Mutating a minibinder against a Burkholderia stagnalis GNAT family N-acetyltransferase

The site on this GNAT family N-acetyltransferase from Burkholderia stagnalis posed a mixed chemical problem. An exposed strand edge offered backbone hydrogen bonds, while the surfaces on either side mingled greasy side chains with polar and charged ones. A binder had to pair with the strand and cover the hydrophobic patches without stranding polar groups. All structures and outcomes described here were computed, and none was measured experimentally.

Target sequence, possibly one domain of the protein: MLKRDEDACTLPGDHAPTTIHLAVQDRERIVAIASLCEDRPEGSAPGLRAWRLRGMAVHASARGLGFGRLLVHLCLRHAQARDAELVWCTARESAHGFYEKLGFAADPQTLTMSSRPDLNFYLMRHSFA

Starting minibinder, 63 residues: MSEDEKLEKLLEEYRKEGIVVEMAGNKDGYRNIGIKDDKDLPKDKEAAKKLRKIVRKARKEFQ

Backbone model:
């Protein structure tokens, strides 16, 4: 069975039982989105209680209004309430400062993604306590 | 003021401007959220399914 019609923009973990999806709606339009799924970085300890922030996006006309920060805060609260040790994401270099200001720290070595080998990415980590 | 209190005030100001945050889980239902533990929220599978579709569509549109 092909899953193409079901989810052309599906990301790994979208259907996991504990995954949540968030949206900011300004009146009648969606202006920001994020998803949070249980997932740990490659190479981490098997028992690490980690959540991955994925699919973060803010509509261009709505940037600079605090919506991305709002969604990250809600995701951090959600994970913390579930005894998470770590929330992390793979962020484009252009988003590095945004996550850093929210208390995430970048791994020192950048990553290359096969889908965009021309871009540098950072694994950004937020540890609780 | 705690960070939680700052966030709640921000959410209240957004609501006055017509801005709503929505959350849907795959097992847990749908809710409009403030700063509350989501395990006490009622489950609404149809609203959750709708929100998940909206999020996936927006991923495409926001690229």
């Amino acid at each position: 069975m092909l899953k193409r019609d079901e989810d052309a923009c599906t990301l790994p973990g979208d259907h996991a039982p504990t995954t949540i999806h968030l949206a900011v709606q300004d009146r009648e339009r969606i202006v920001a989105i994020a998803s949070l799924c249980e997932d740990r970085p490659e190479g981490s300890a098997p028992g690490l209680r980690a959540w991955r922030l994925r699919g973060m996006a803010v509509h261009a006309s709505a940037r600079g209004l605090g919506f991305g920060r709002l969604l990250v805060h809600l995701c951090l609260r959600h994970a913390q309430a579930r005894d998470a040790e770590l929330v992390w994401c793979t962020a484009r270099e252009s988003a590095h400062g945004f996550y850093e200001k929210l208390g995430f720290a970048a791994d020192p070595q950048t990553l290359t993604m096969s889908s965009r080998p021309d871009l540098n990415f950072y694994l950004m980590r937020h540890s609780f306590a | 003021m705690s960070e939680d209190e700052k966030l709640e005030k921000l959410l209240e100001e957004y609501r006055k401007e017509g801005i709503v945050v929505e959350m849907a889980g795959n097992k847990d239902g749908y809710r409009n959220i403030g700063i509350k533990d989501d395990k006490d929220l009622p489950k609404d599978k149809e609203a959750a399914k709708k929100l998940r579709k909206i999020v996936r569509k927006a991923r495409k549109e926001f690229q």

In the starting model, the binder's strand paired with the target's strand around His21 to Gln25. The binder's first helix covered target Phe67, Leu70 and Leu74, and its second helix lay across target His21, Ile30 and Ile33. Each round altered the template, meaning the best design so far, and was compared with it.

The first round, V21I in the binder's strand, was predicted to be neutral. Valine had touched target Leu70 and Leu74, whereas isoleucine touched only Leu70. The extra carbon apparently added no useful burial, and valine stayed.

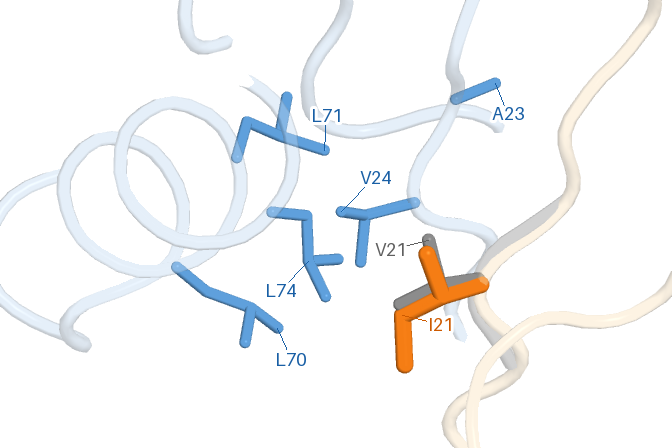
V21I near target Leu70 and Leu74, with the old side chain gray, the new one orange and target residues blue. Each close-up shows one of several predicted models, with close polar atoms joined by dashes; the text goes by what most predictions agree on, which may be fewer bonds.

At the end of that strand, N26S was predicted to be harmless. Asparagine had hydrogen-bonded to the backbone of target Asp14, His15, Ala16 and Thr19, while serine kept only a contact with Pro17. Those bonds seemed to contribute little net benefit, perhaps because water could replace them. The template was unchanged.

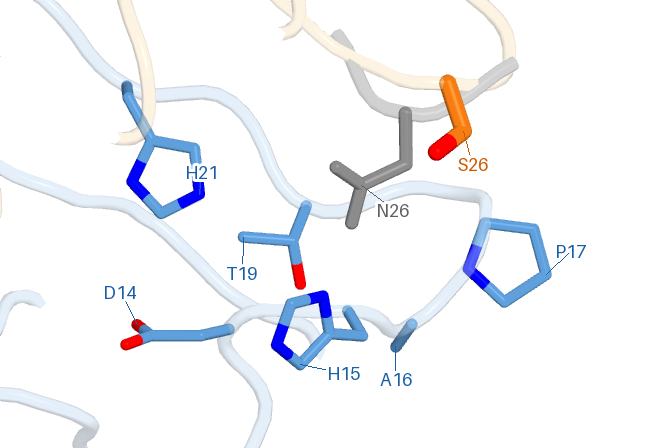
N26S beside target Asp14 to Pro17 and Thr19.

E17Q, in the first helix, was expected to enhance affinity and was carried forward. Glutamate had only grazed target Asp26 and Arg27, and glutamine made no lasting contact. Removing a negative charge near Asp26 may have helped, but no new interaction accounted for the gain.

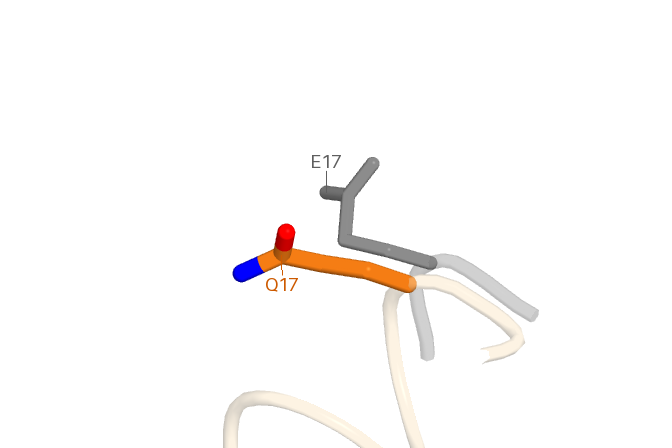
E17Q, with no target residue close enough to be drawn.

E8D, in the same helix, was predicted to be beneficial and joined the template. Both acids formed a salt bridge with target Arg77. Elsewhere, binder Leu11 gained contact with target Leu74, and binder Met23 lost target Leu22. The shorter acid may have held the bridge with less flexibility or let the helix settle closer.

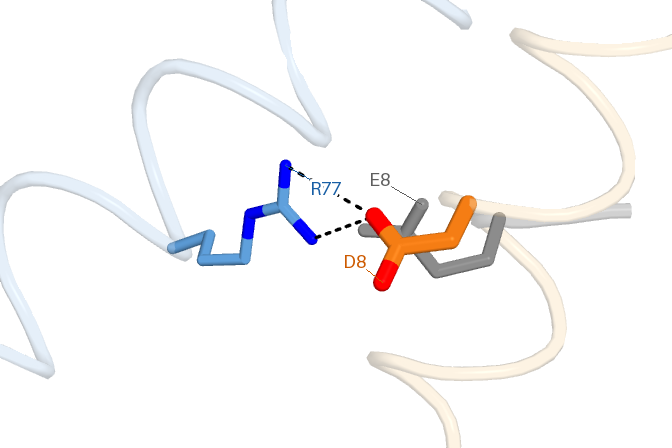
E8D beside target Arg77.

No change in affinity was expected from K27R, in the loop after the strand. Arginine rested against target Pro17 as lysine had, and added a backbone hydrogen bond to it. That bond needed no particular side chain, and lysine was retained.

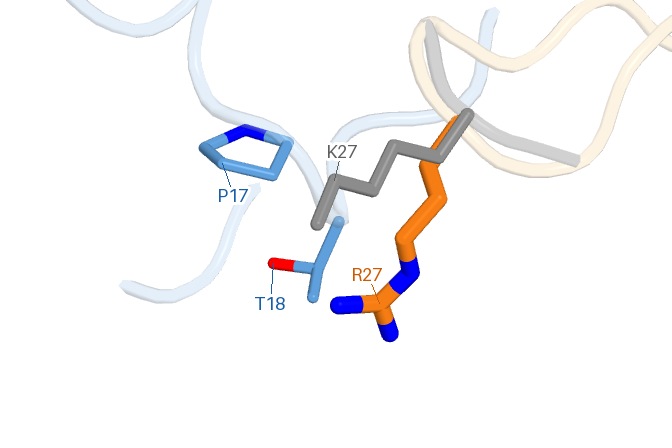
K27R near target Pro17 and Thr18.

L7H, in the first helix, was predicted to be deleterious. Leucine had lain against target His73, Leu74 and Arg77. Histidine kept His73, reached Leu70 and hydrogen-bonded to Arg69, but both it and binder Leu11 lost target Leu74. New polar links from binder Asp4 to target His73 and Arg77 apparently could not repay the lost hydrophobic cover, so leucine stayed.

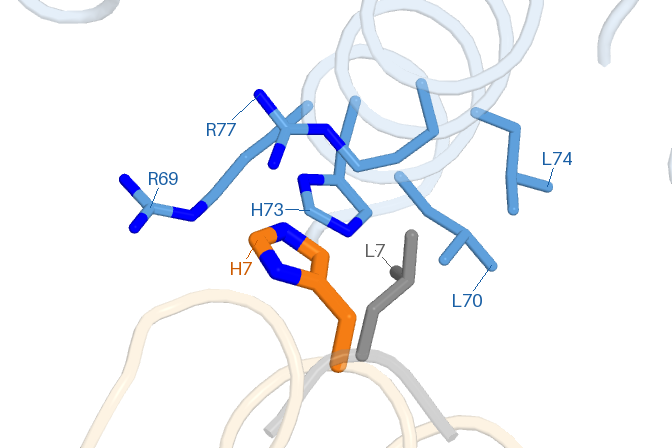
L7H among target Arg69, Leu70, His73, Leu74 and Arg77.

The strand mutation M23F was expected to reduce affinity and was dropped. Phenylalanine preserved methionine's contact with target Ile20 and added His78. The contacts did not explain the decline, although a rigid ring may have fitted less comfortably than a flexible chain.

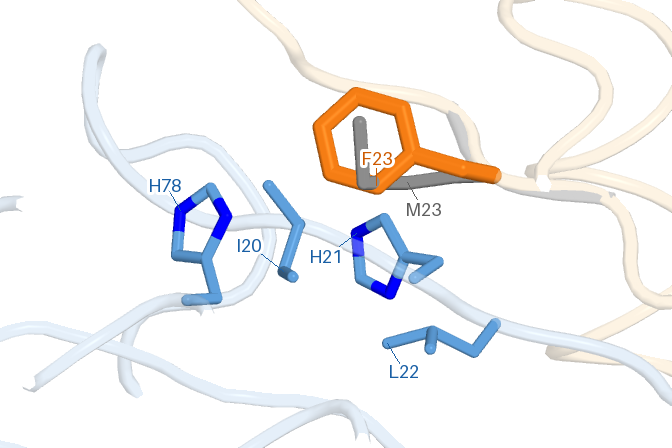
M23F near target Ile20, Leu22 and His78.

K27L was predicted to be neutral and was not adopted. Leucine touched target Pro17 just as lysine had, suggesting that this loop position did not need a positive charge.

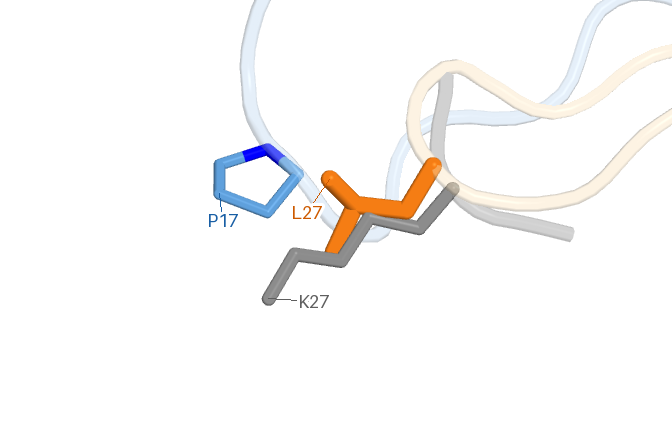
K27L beside target Pro17.

In the second helix, L51F was predicted to be harmless. Leucine had only brushed target His21 and Ala23, whereas phenylalanine lay against both and against Leu22. The broader contact brought no evident advantage, and the template kept leucine.

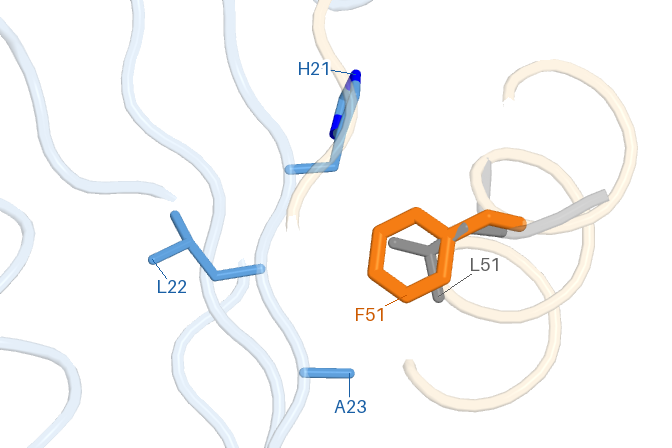
L51F beside target His21, Leu22 and Ala23.

N26T was expected to leave affinity unchanged. Like serine, threonine gave up asparagine's hydrogen bonds and touched only target Pro17. A salt bridge also appeared between binder Asp28 and target Arg82, without net benefit. Asparagine remained for the next round.

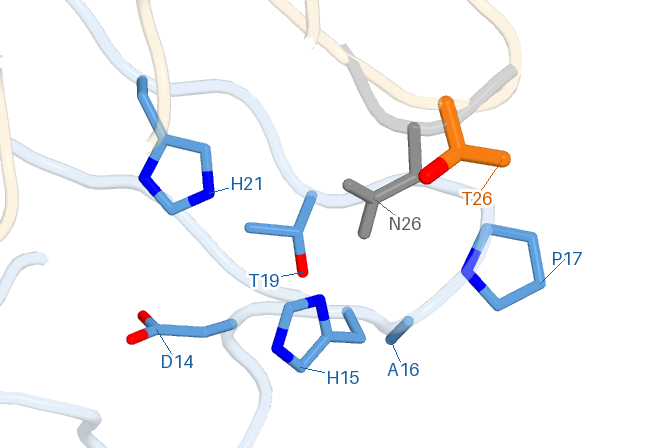
N26T beside target Asp14 to Pro17 and Thr19.

The loop mutation K27P was predicted to be neutral. Proline lost lysine's contact with target Pro17 and made no stable replacement, which implied that the contact was dispensable. The template stood.

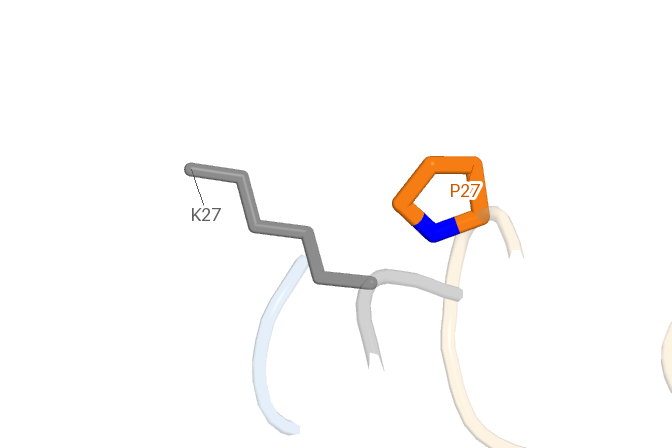
K27P, with the old binder laid onto the new pose and no target residue close enough to be drawn.

For K39R, in a loop of the binder, no effect on affinity was expected. Neither lysine nor arginine engaged the target consistently, and this charge-preserving exchange was not kept.

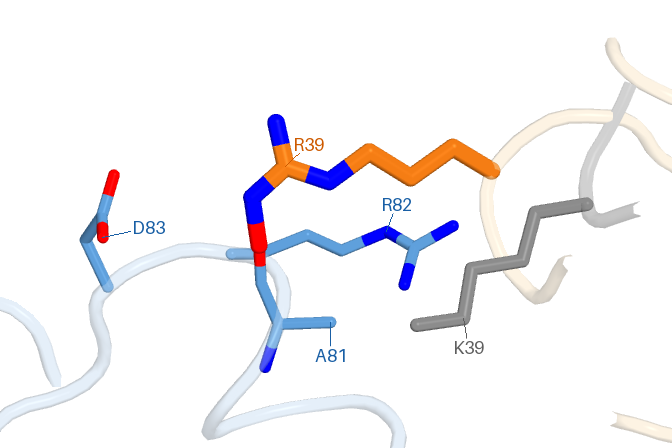
K39R with target Ala81, Arg82 and Asp83.

N26P was predicted to be helpful and entered the template. Proline gave up asparagine's hydrogen bonds and nestled against target Thr18 and Ile20. Binder Met23 regained target Leu22, binder Lys27 formed a backbone hydrogen bond with target Pro17, and binder Arg56 reached target Thr10. Because serine and threonine had shed the same bonds without benefit, the gain plausibly came from proline's nonpolar ring or its stiffening of the strand's end.

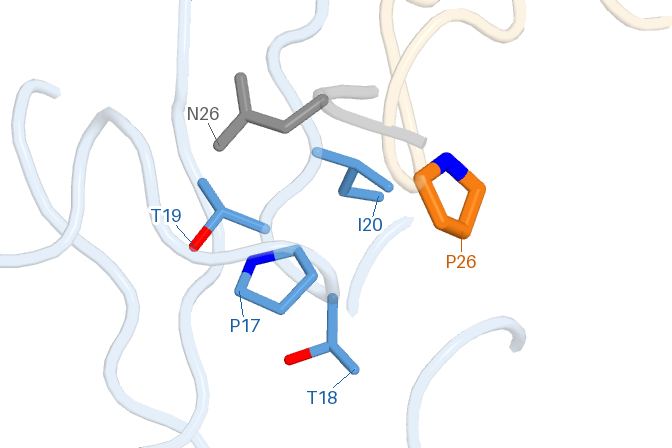
N26P near target Pro17 to Ile20, with the old binder laid onto the new pose.

M23L was predicted to be harmful. Leucine touched target Ile20 and Leu22 as methionine had, but binder Val21 lost target Leu22 and binder Asp4 lost target Arg77. Together with the phenylalanine result, this suggested that a slender, unbranched chain fitted best here, and methionine stayed.

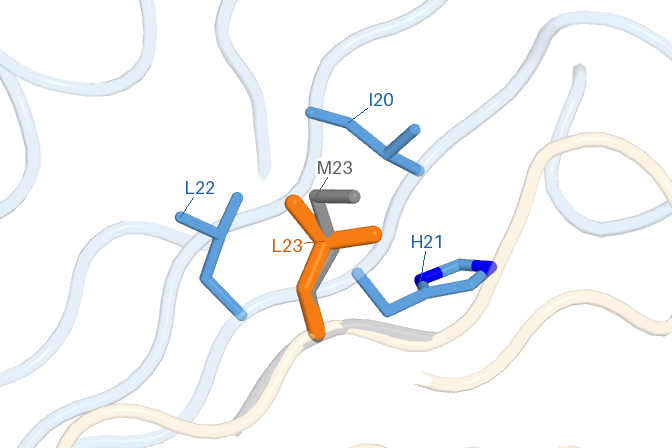
M23L beside target Ile20, His21 and Leu22.

A reduction in affinity was expected from R52L, in the second helix. Leucine kept arginine's contact with target His21 and added Asp14, placing a greasy group beside a carboxylate. Binder Pro26 also moved from target Thr18 and Ile20 to Pro17, and binder Arg31 approached the like charge of target Arg82, although binder Asp28 bridged to it. Either the poorer match at Asp14 or this shift could have been responsible, and arginine was retained.

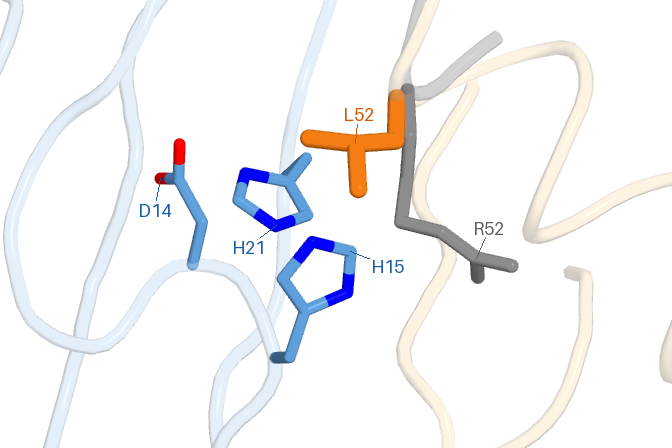
R52L near target Asp14, His15 and His21.

F62H, near the end of that helix, was predicted to be deleterious and was discarded. Phenylalanine had filled a largely hydrophobic site formed by target Ile30, Val31, Ala57, Val58 and His59. Histidine kept only Ala57 and His59, so the smaller, more polar ring probably left the aliphatic side chains poorly covered.

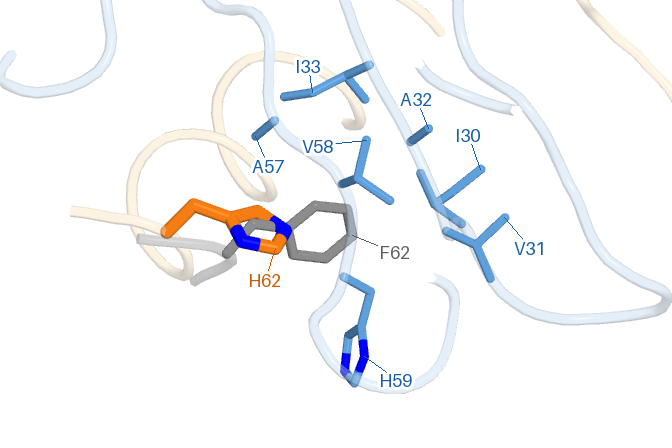
F62H among target Ile30 to Ile33 and Ala57 to His59.

V55W, also in the second helix, was expected to reduce affinity sharply and was not kept. Tryptophan retained valine's contacts with target His21 and Ile33 and hydrogen-bonded to the backbone of Leu22. However, binder Val21 and Met23 both lost target Leu22, and binder Pro26 shifted. The bulky indole probably pried the neighboring strand out of position.

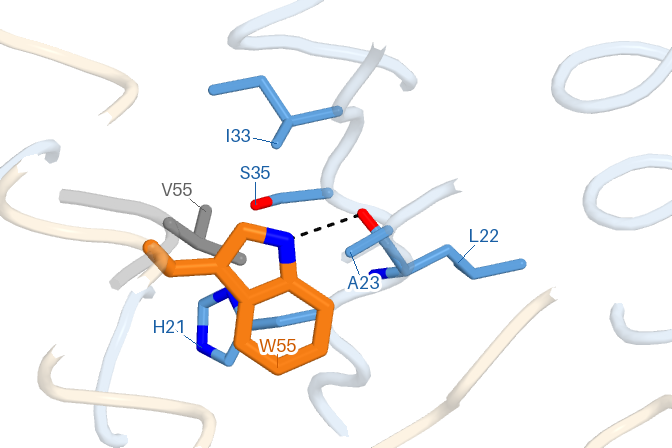
V55W among target His21, Leu22, Ala23, Ile33 and Ser35.

The best design overall carried E8D/E17Q/N26P. Its interface was modelled with confidence, and it was predicted to bind far better than the starting design.

Final sequence: MSEDEKLDKLLEEYRKQGIVVEMAGPKDGYRNIGIKDDKDLPKDKEAAKKLRKIVRKARKEFQ

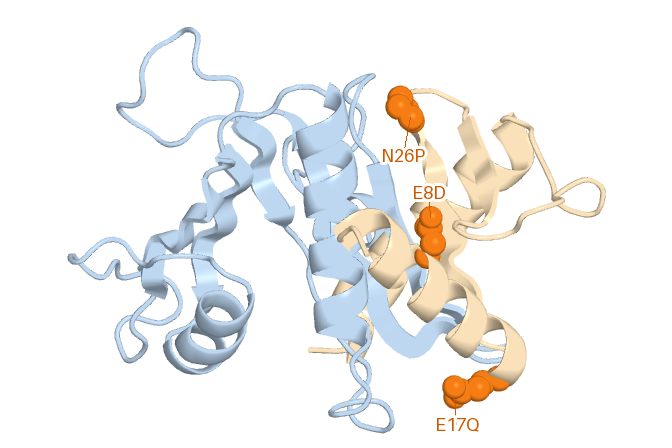
The whole final complex, with the target pale blue, the binder pale orange and the side chains that differ from the start as orange spheres.

The predictions favored a binder whose strand paired through positions 20, 22 and 24 with target Gln25, Ala23 and His21, with hydrophobic contacts on both sides. On one side, binder Leu7, Leu11 and Tyr14 covered the target helix bearing Phe67, Leu70 and Leu74, and flexible Met23 met target Ile20 and Leu22. On the other, they favored a compact side chain at binder position 55 against target His21 and Ile33, a nonpolar aromatic ring at 62, and arginine over leucine at 52. Binder Arg59 linked target Cys9, Asp14 and Ser35, but like Leu11 and Tyr14 it was never varied.

At the margins, the predictions preferred a short acid at binder position 8 facing target Arg77, uncharged glutamine at 17 and proline at 26. Binder positions 21, 27, 39 and 51 tolerated the mutations tried. The changes to avoid were polar rings at 7 or 62, branched or aromatic replacements at 23, leucine at 52 and, above all, bulk at 55. Extra hydrogen bonds did not appear to compensate for disturbed hydrophobic packing.